# Reading a minibinder interface on a dioxygenase ferredoxin

The target is the 3-phenylpropionate dioxygenase ferredoxin subunit from Actinomycetota: MTAMAESEHLVRVCPVGDLAPGNVKRVDVDPPIAVYNIDGSFYATADWCTHDRSSLADEGFIENGQVECGWHFAKFCVRTGAVTAPPAVQPLATYSVQVIDDVVYVDVTG

The starting design is a helical minibinder of 94 residues: SVEELRRLLDELARELREHIKTVEELARRYPDDEEVQRALRRDERYLYYLMMHIDQLDAGLISEEMVRKIIERQSILLEKSIREMKEVEERHAQ

Folding the sequences together gives this model.
Amino acid sequence: MTAMAESEHLVRVCPVGDLAPGNVKRVDVDPPIAVYNIDGSFYATADWCTHDRSSLADEGFIENGQVECGWHFAKFCVRTGAVTAPPAVQPLATYSVQVIDDVVYVDVTG
Amino acid sequence: SVEELRRLLDELARELREHIKTVEELARRYPDDEEVQRALRRDERYLYYLMMHIDQLDAGLISEEMVRKIIERQSILLEKSIREMKEVEERHAQ
């Protein structure tokens, strides 16, 4: 717990209560990261759709543990980054997420 | 029908253009607000793709089912953008 809070690559996202189940928040790092609450568990992927570079946090739709791009309807598993529907071919990068004292953090290195 | 879907796309495009003018004004007023700048670029992309889908419908290159899905999704995203920009105005008014 304490060692993770001291990581220079750990970025504060928001309090747990600010990211309700079914919602996603964009983290403005470079490249940007999307952080999701799926049924009370937090996950993180690259924010840009690998097909068209749209923002999954700002423009995506979450359903059944997947995020769908609003432009061409590519889908990805939020937990694994795997493509679950075309036209995307490449998976999303994923990142570790931790909750420390009711605050959500993402490890921007993965 | 194709005619009704075309009409709905036209109305959505008109509403989106009106909203983009609001976002442009906010971007001029608050040039350092990154949320507004992202919204402007995003909403302009929405309009670009919406106009492309209108062309596809006119050319018979897109199904009615797909157009209905596009209208539904773009309407949701537009409503979200409108709500977000109202929140931006409130934030700067405080």

The site on the target combines strands and loops. The strands contribute R26, F61, E63, E68, F73 and K75, and the loops contribute D52, S55, D58, E59, G70, W71 and H72, so aromatic rings lie among mostly acidic side chains.

Every structure and every shift in binding described here is computed, and none is measured. Each trial makes two changes to the best design so far, called the baseline. Changes are always in the binder. At the outset the baseline is the starting design, which has no reliable placement on the target.

## Helices 2 and 3

Trial 1 makes R42Y and Q74F, which, per the model, probably leave affinity about where it is. Aromatic rings replace a charged side chain on helix 2 and a polar one on helix 3. The binder's position is uncertain both before and after, so there are no contacts to interpret. The baseline stays.

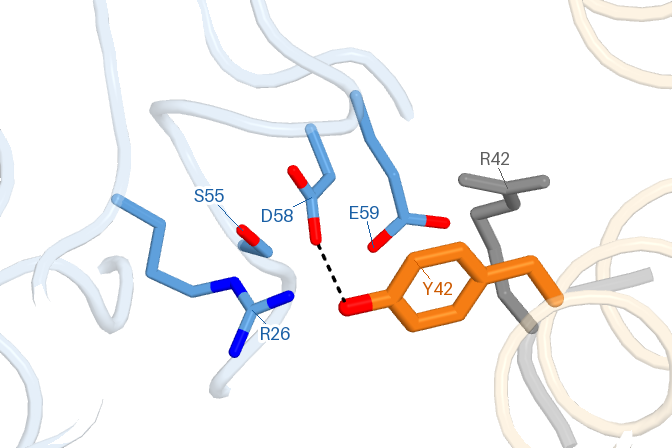
R42Y is shown with target R26, S55, D58 and E59, with the old side chain in gray, the new one in orange and the target's residues in blue. Only one of the repeated predictions is pictured each time, with dashes for its possible hydrogen bonds; a bond that most other predictions lack is treated as absent in the text.

Trial 2 makes R38Q and R73I, and next to the baseline this variant is predicted to bind worse. Helices 2 and 3 each give up an arginine. Losing positive charge could be unhelpful against an acidic site, but without a dependable complex that is only a guess. Neither change is kept.

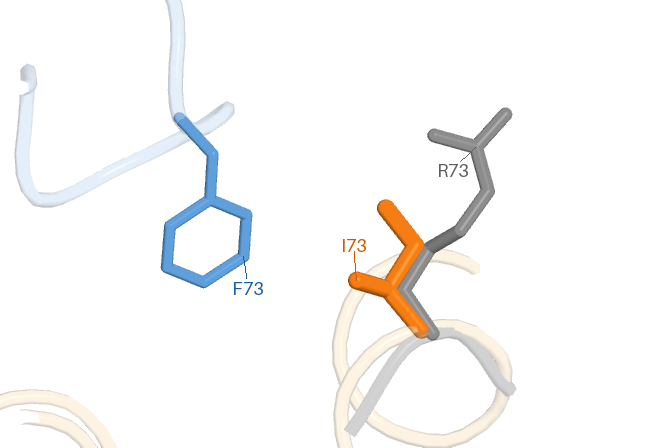
R73I is shown with target F73, with the old binder laid onto the new pose.

With K69W and I70V in trial 3, binding is expected to decrease relative to the baseline. On helix 3, a bulky ring replaces a lysine and its neighbor becomes a little smaller. The binder still finds no clear position, leaving the decline unexplained, and the pair is dropped.

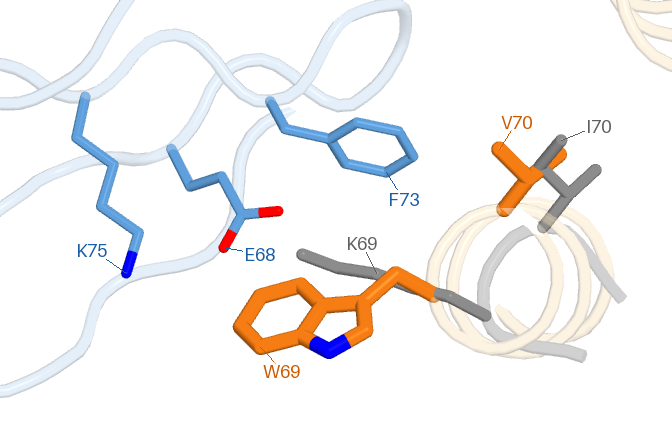
K69W and I70V are shown with target E68, F73 and K75.

Following K69G and I70Q in trial 4, the prediction is that the target will be bound less well than by the baseline. Glycine tends to destabilize a helix, and glutamine is more polar than isoleucine, but no trustworthy contacts tie either fact to the result. The starting design remains the baseline.

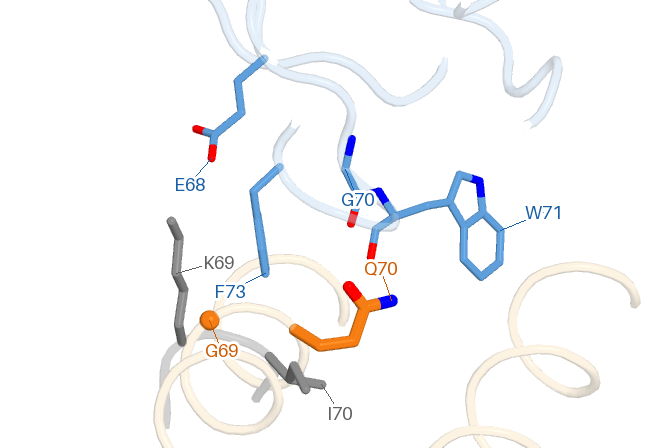
K69G and I70Q are shown with target E68, G70, W71 and F73.

## The face opposite target W71 and F73

In trial 5, Y46K and M66F appear highly beneficial to predicted binding. The binder now takes up a well-defined position. Its K46, on helix 2, lies against target E59 and W71, while its F66, on helix 3, rests on target H72 and F73.

Lysine plausibly suits its spot because it offers a hydrocarbon stem to the tryptophan and a positive tip near the glutamate. Phenylalanine offers a flat, rigid surface to the target's rings. The two changes arrive together, so the credit cannot be divided. Both enter the new baseline.

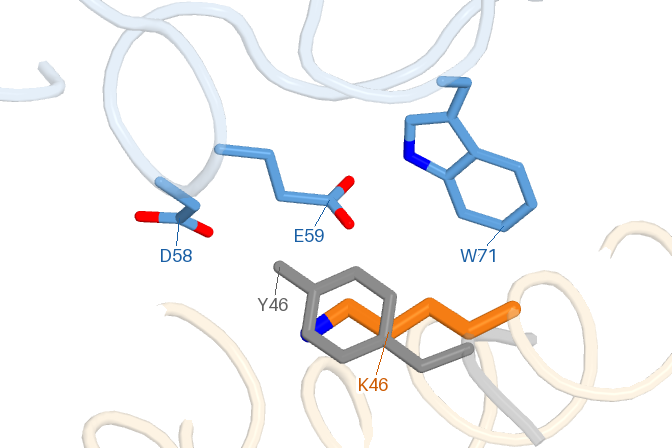
Y46K is shown with target D58, E59 and W71.

The binder bearing R45Q and K46E, in trial 6, falls far short of the baseline in modelled binding. Binder R45 only grazes target S54 beforehand, whereas K46 lies along target E59 and W71. Afterward the binder cannot be placed with confidence. Repulsion between the new glutamate and target E59 is a likely cause, though the lost arginine may contribute. Both changes are discarded.

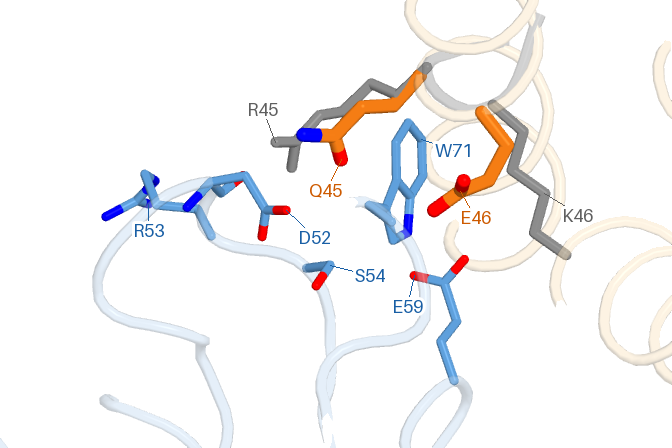
R45Q and K46E are shown with target D52, R53, S54, E59 and W71, with the variant laid onto the baseline's pose.

Trial 7 makes R45L and I70G, which, per the model, probably lower affinity. Binder position 45 goes from a faint touch on target S54 to no consistent contact. Binder I70 sits against target F73, which glycine hardly reaches. The complex stays defined, and the thinner hydrophobic cover on that ring is a reasonable, if unproven, explanation for the decline. The baseline holds.

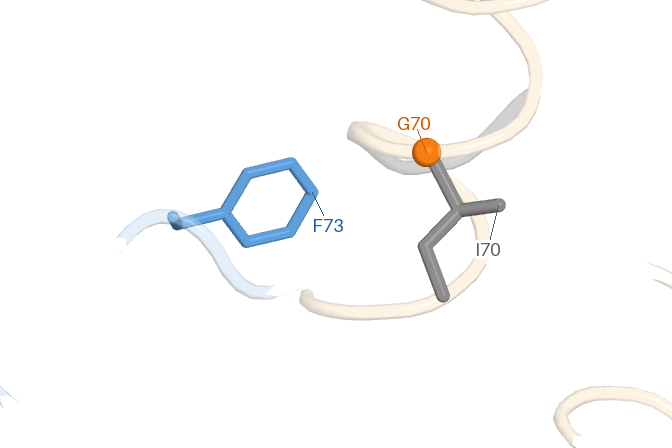
I70G is shown with target F73.

Trial 8 makes R38E and Y49S, and this variant is computed to bind far worse than the baseline. Binder R38 forms a salt bridge with target D58 while leaning on the like-charged target R26, and binder Y49 lies against target W71. The variant has no settled position. Glutamate might suit target R26 but would repel target D58, and serine is probably too small to cover the tryptophan. Neither change is kept.

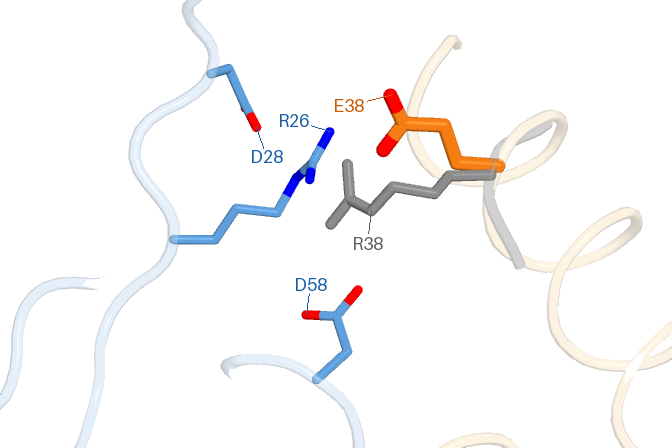
R38E is shown with target R26, D28 and D58, with the variant laid onto the baseline's pose.

## Helix 3 and the target's strands

With F66D and L77M in trial 9, binding is expected to drop sharply. In the baseline, binder F66 meets target H72 and F73, and binder L77 meets target E59 and F61. The variant loses its defined placement. Aspartate puts a charge where a ring met other rings, which is probably costly, although the more flexible methionine may share the blame. The baseline is unchanged.

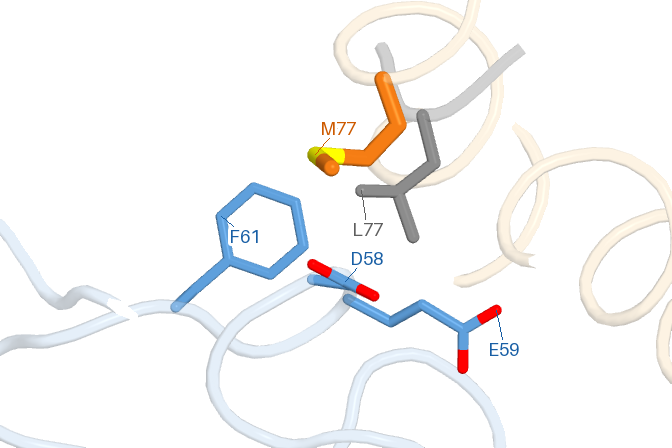
L77M is shown with target D58, E59 and F61.

Following R38H and R73W in trial 10, the target is predicted to be bound much more weakly. Binder R73 does two jobs, lying across target F61 and F73 and forming a salt bridge with target E68. Tryptophan cannot supply that charge, and a mostly neutral histidine is a poor substitute for binder R38 opposite target D58. These losses may be why no reliable complex emerges. The pair is set aside.

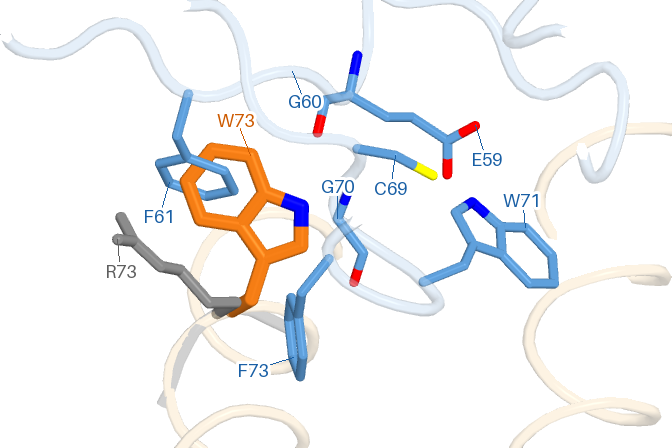
R73W is shown with target E59, F61, G70, W71 and F73, among others, with the variant laid onto the baseline's pose.

In trial 11, F66V and L77F appear severely detrimental to computed binding. The baseline's contacts at these positions, with target H72 and F73 and with target E59 and F61, give way to an uncertain placement. Both new side chains are hydrophobic, so size and shape seem to matter too: valine may fall short of the rings, or phenylalanine may crowd the space that leucine fills. The baseline stays.

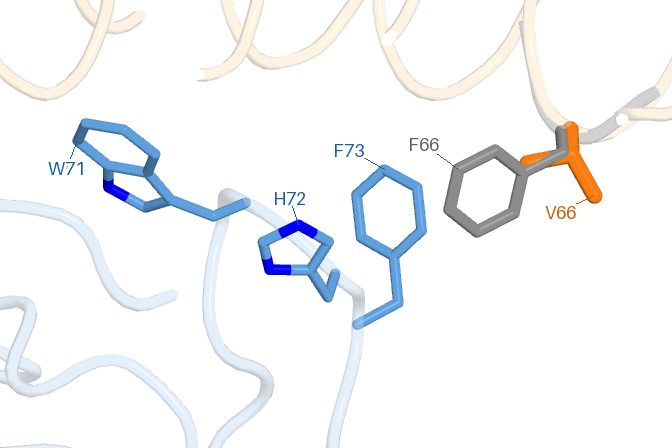
F66V is shown with target W71, H72 and F73, with the variant laid onto the baseline's pose.

## Around the target's G70 to H72 loop

The binder bearing Y49I and Q74R, in trial 12, far outperforms the baseline in predicted binding. Where binder Y49 touches only target W71, I49 fits against both W71 and H72. Binder Q74 hydrogen bonds to the backbone of target G70, and the longer R74 reaches the backbone of target W71 as well.

Contacts also shift along helix 2. Binder R42 gains a salt bridge with target E59 and contact with target W71, and binder R45 gains a salt bridge with target D52. Meanwhile binder R38 no longer leans on target R26 or pairs with target D58, and binder K46 stops pressing against target E59. The gain may therefore reflect a broader resettling, and neither change can claim it alone. Both are carried forward.

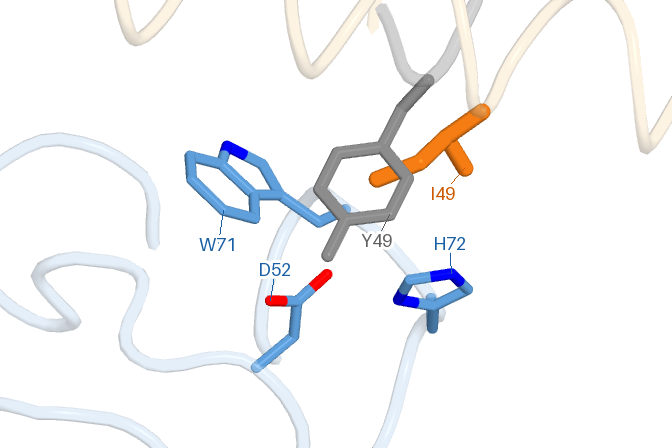
Y49I is shown with target D52, W71 and H72.

Trial 13 makes K46M and R74F, which, per the model, probably lower affinity a great deal. Binder K46 has a salt bridge with target E59 and rests on target W71, but M46 makes no lasting contact. Binder F74 merely brushes target G70 and W71, and its ring cannot donate the hydrogen bonds that arginine does.

Elsewhere, binder H53 gains a hydrogen bond to the backbone of target W71. However, binder R42 loses its contact with that tryptophan, R45 its bridge to target D52, and K69 its close fit against target E68. Taking away the two charged side chains seems to loosen the wider interface, and the variant is dropped.

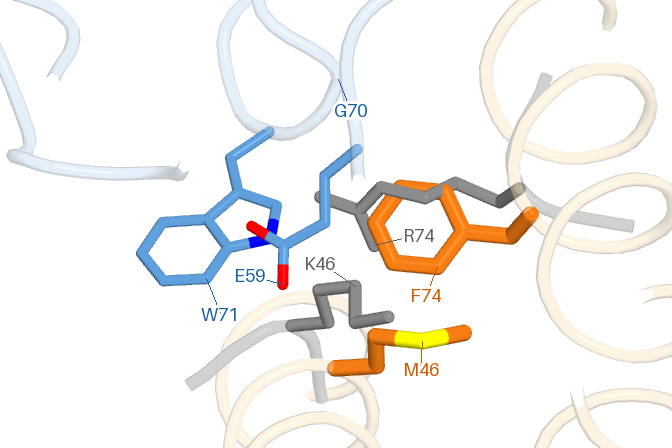
R74F and K46M are shown with target E59, G70 and W71.

Trial 14 makes K69E and L77K, and next to the baseline this variant is modelled as binding far worse. Binder K69 lies against target E68 and F73 and forms a salt bridge with the glutamate, despite target K75 nearby. Binder L77 nestles among target E59, F61 and G70. The variant cannot be reliably positioned. E69 would probably repel target E68, and K77 may bury a charge beside target F61. Neither is kept.

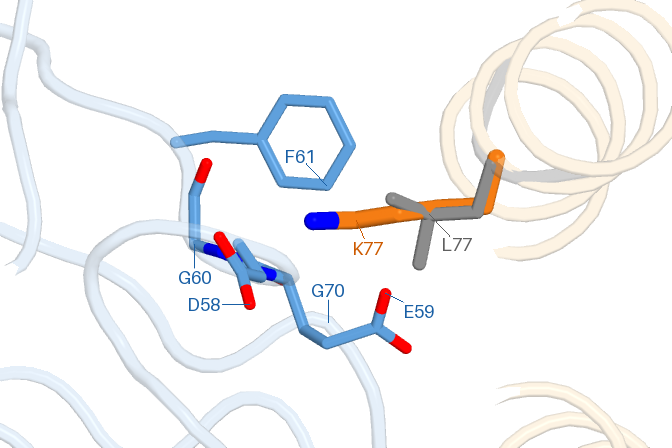
L77K is shown with target D58, E59, G60, F61 and G70, with the variant laid onto the baseline's pose.

With M52E and H53F in trial 15, binding is expected to increase relative to the baseline. Binder position 52 only skims target H72, before and after. Binder H53 contacts target F73, whereas F53 spans both H72 and F73. In addition, binder R42 now lies against target D58, and binder K46 again presses on target E59. Broader ring contact is the more visible explanation, but no variant separates it from M52E. Both changes join the baseline.

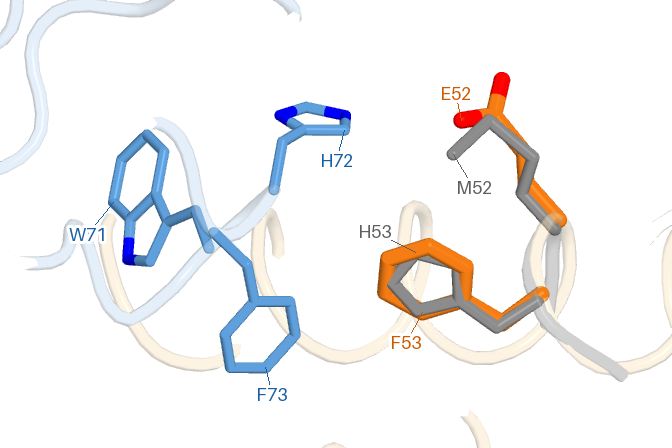
H53F and M52E are shown with target W71, H72 and F73.

## Beside the target's acidic side chains

The binder bearing R45M and R73E, in trial 16, is predicted to underperform the baseline by a wide margin. Binder R45 pairs with target D52 and touches target W71. Binder R73 now pairs with both target E63 and E68 while covering target F61 and F73. The variant has no dependable placement, plausibly because methionine cannot form a salt bridge and glutamate turns attraction into repulsion. The baseline holds.

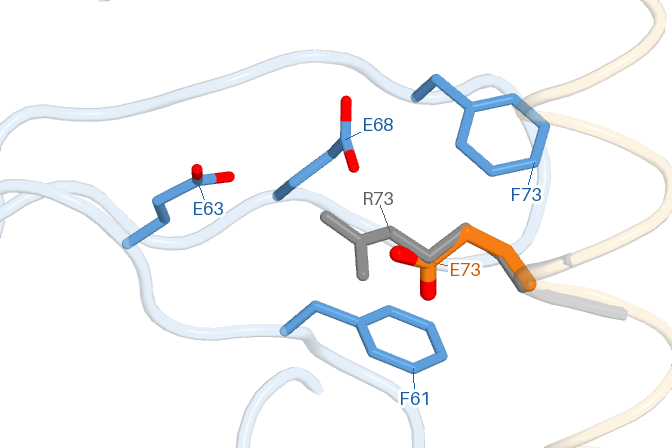
R73E is shown with target F61, E63, E68 and F73, with the variant laid onto the baseline's pose.

In trial 17, K46R and L77Y appear strongly detrimental to predicted binding. Beforehand, binder K46 bridges to target E59 and lies along target W71, and binder L77 sits against target E59, F61 and G70. Afterward the complex is ill defined. Charge is preserved, so shape is the likelier problem. Tyrosine may be too bulky at position 77, as phenylalanine may be, though arginine could also fit poorly at 46. The pair is discarded.

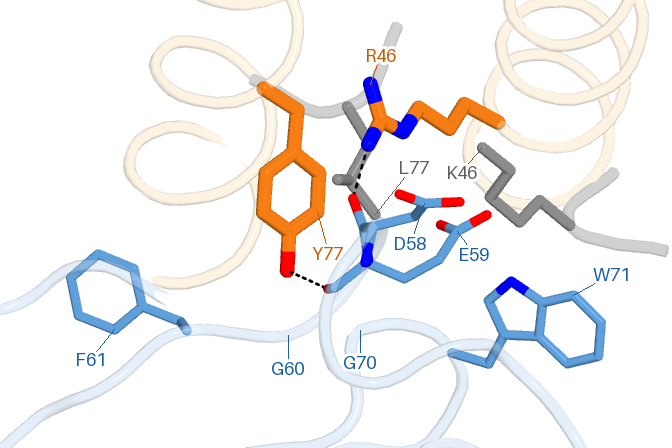
L77Y and K46R are shown with target D58, E59, G60, F61, G70 and W71.

Following K69M and R73A in trial 18, the target is expected to be bound far less well. The changes remove the binder's charged partners for target E63 and E68, and alanine is too short to cover target F61 and F73 as arginine does. The binder's position again becomes uncertain. No repelling charge is introduced, which suggests that the lost interactions matter in their own right. Neither change is kept.

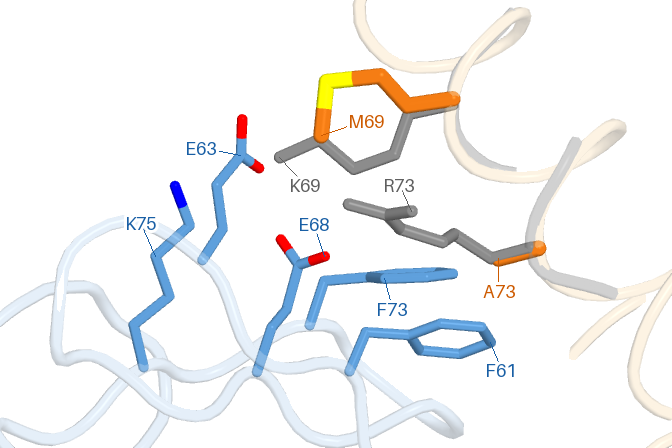
K69M and R73A are shown with target F61, E63, E68, F73 and K75, with the variant laid onto the baseline's pose.

## The interface as a whole

The best design is the one from trial 15, carrying Y46K, Y49I, M52E, H53F, M66F and Q74R. It is predicted to bind far better than the start, with a confidently modelled interface.

Its sequence is: SVEELRRLLDELARELREHIKTVEELARRYPDDEEVQRALRRDERKLYILMEFIDQLDAGLISEEFVRKIIERRSILLEKSIREMKEVEERHAQ

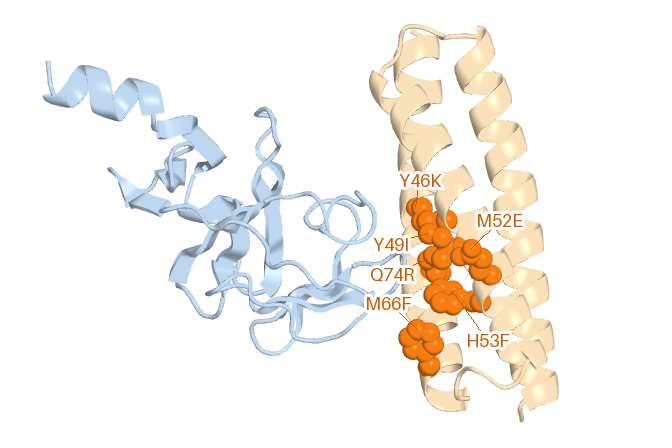
The final complex is shown with the target in pale blue, the binder in pale orange and the side chains that differ from the start as orange spheres.

The predictions favor a binder that covers the target's rings with well-fitted hydrophobic side chains. Binder I49 and F53 span target W71, H72 and F73, binder F66 and I70 meet target F73, and binder I76 and L77 meet target F61.

Around these, they favor long, positive side chains that can lie on a ring while reaching an acid. Binder R42, R45 and K46 flank target W71 and between them pair with target D52, D58 and E59. Binder K69 and R73 do likewise at target F73 and E68, with R73 also reaching target E63. Binder R74 and K80 add hydrogen bonds to the target's backbone.

Because the changes come in pairs, advice on any one position is an inference. Still, the predictions argue against acidic residues at binder positions 46, 69 and 73, against small side chains at 49, 66 and 70, and against giving up the hydrogen bond donor at 74. They also favor keeping lysine at 46 and leucine at 77, since every variant that replaces either fares far worse, even when the substitute is chemically similar.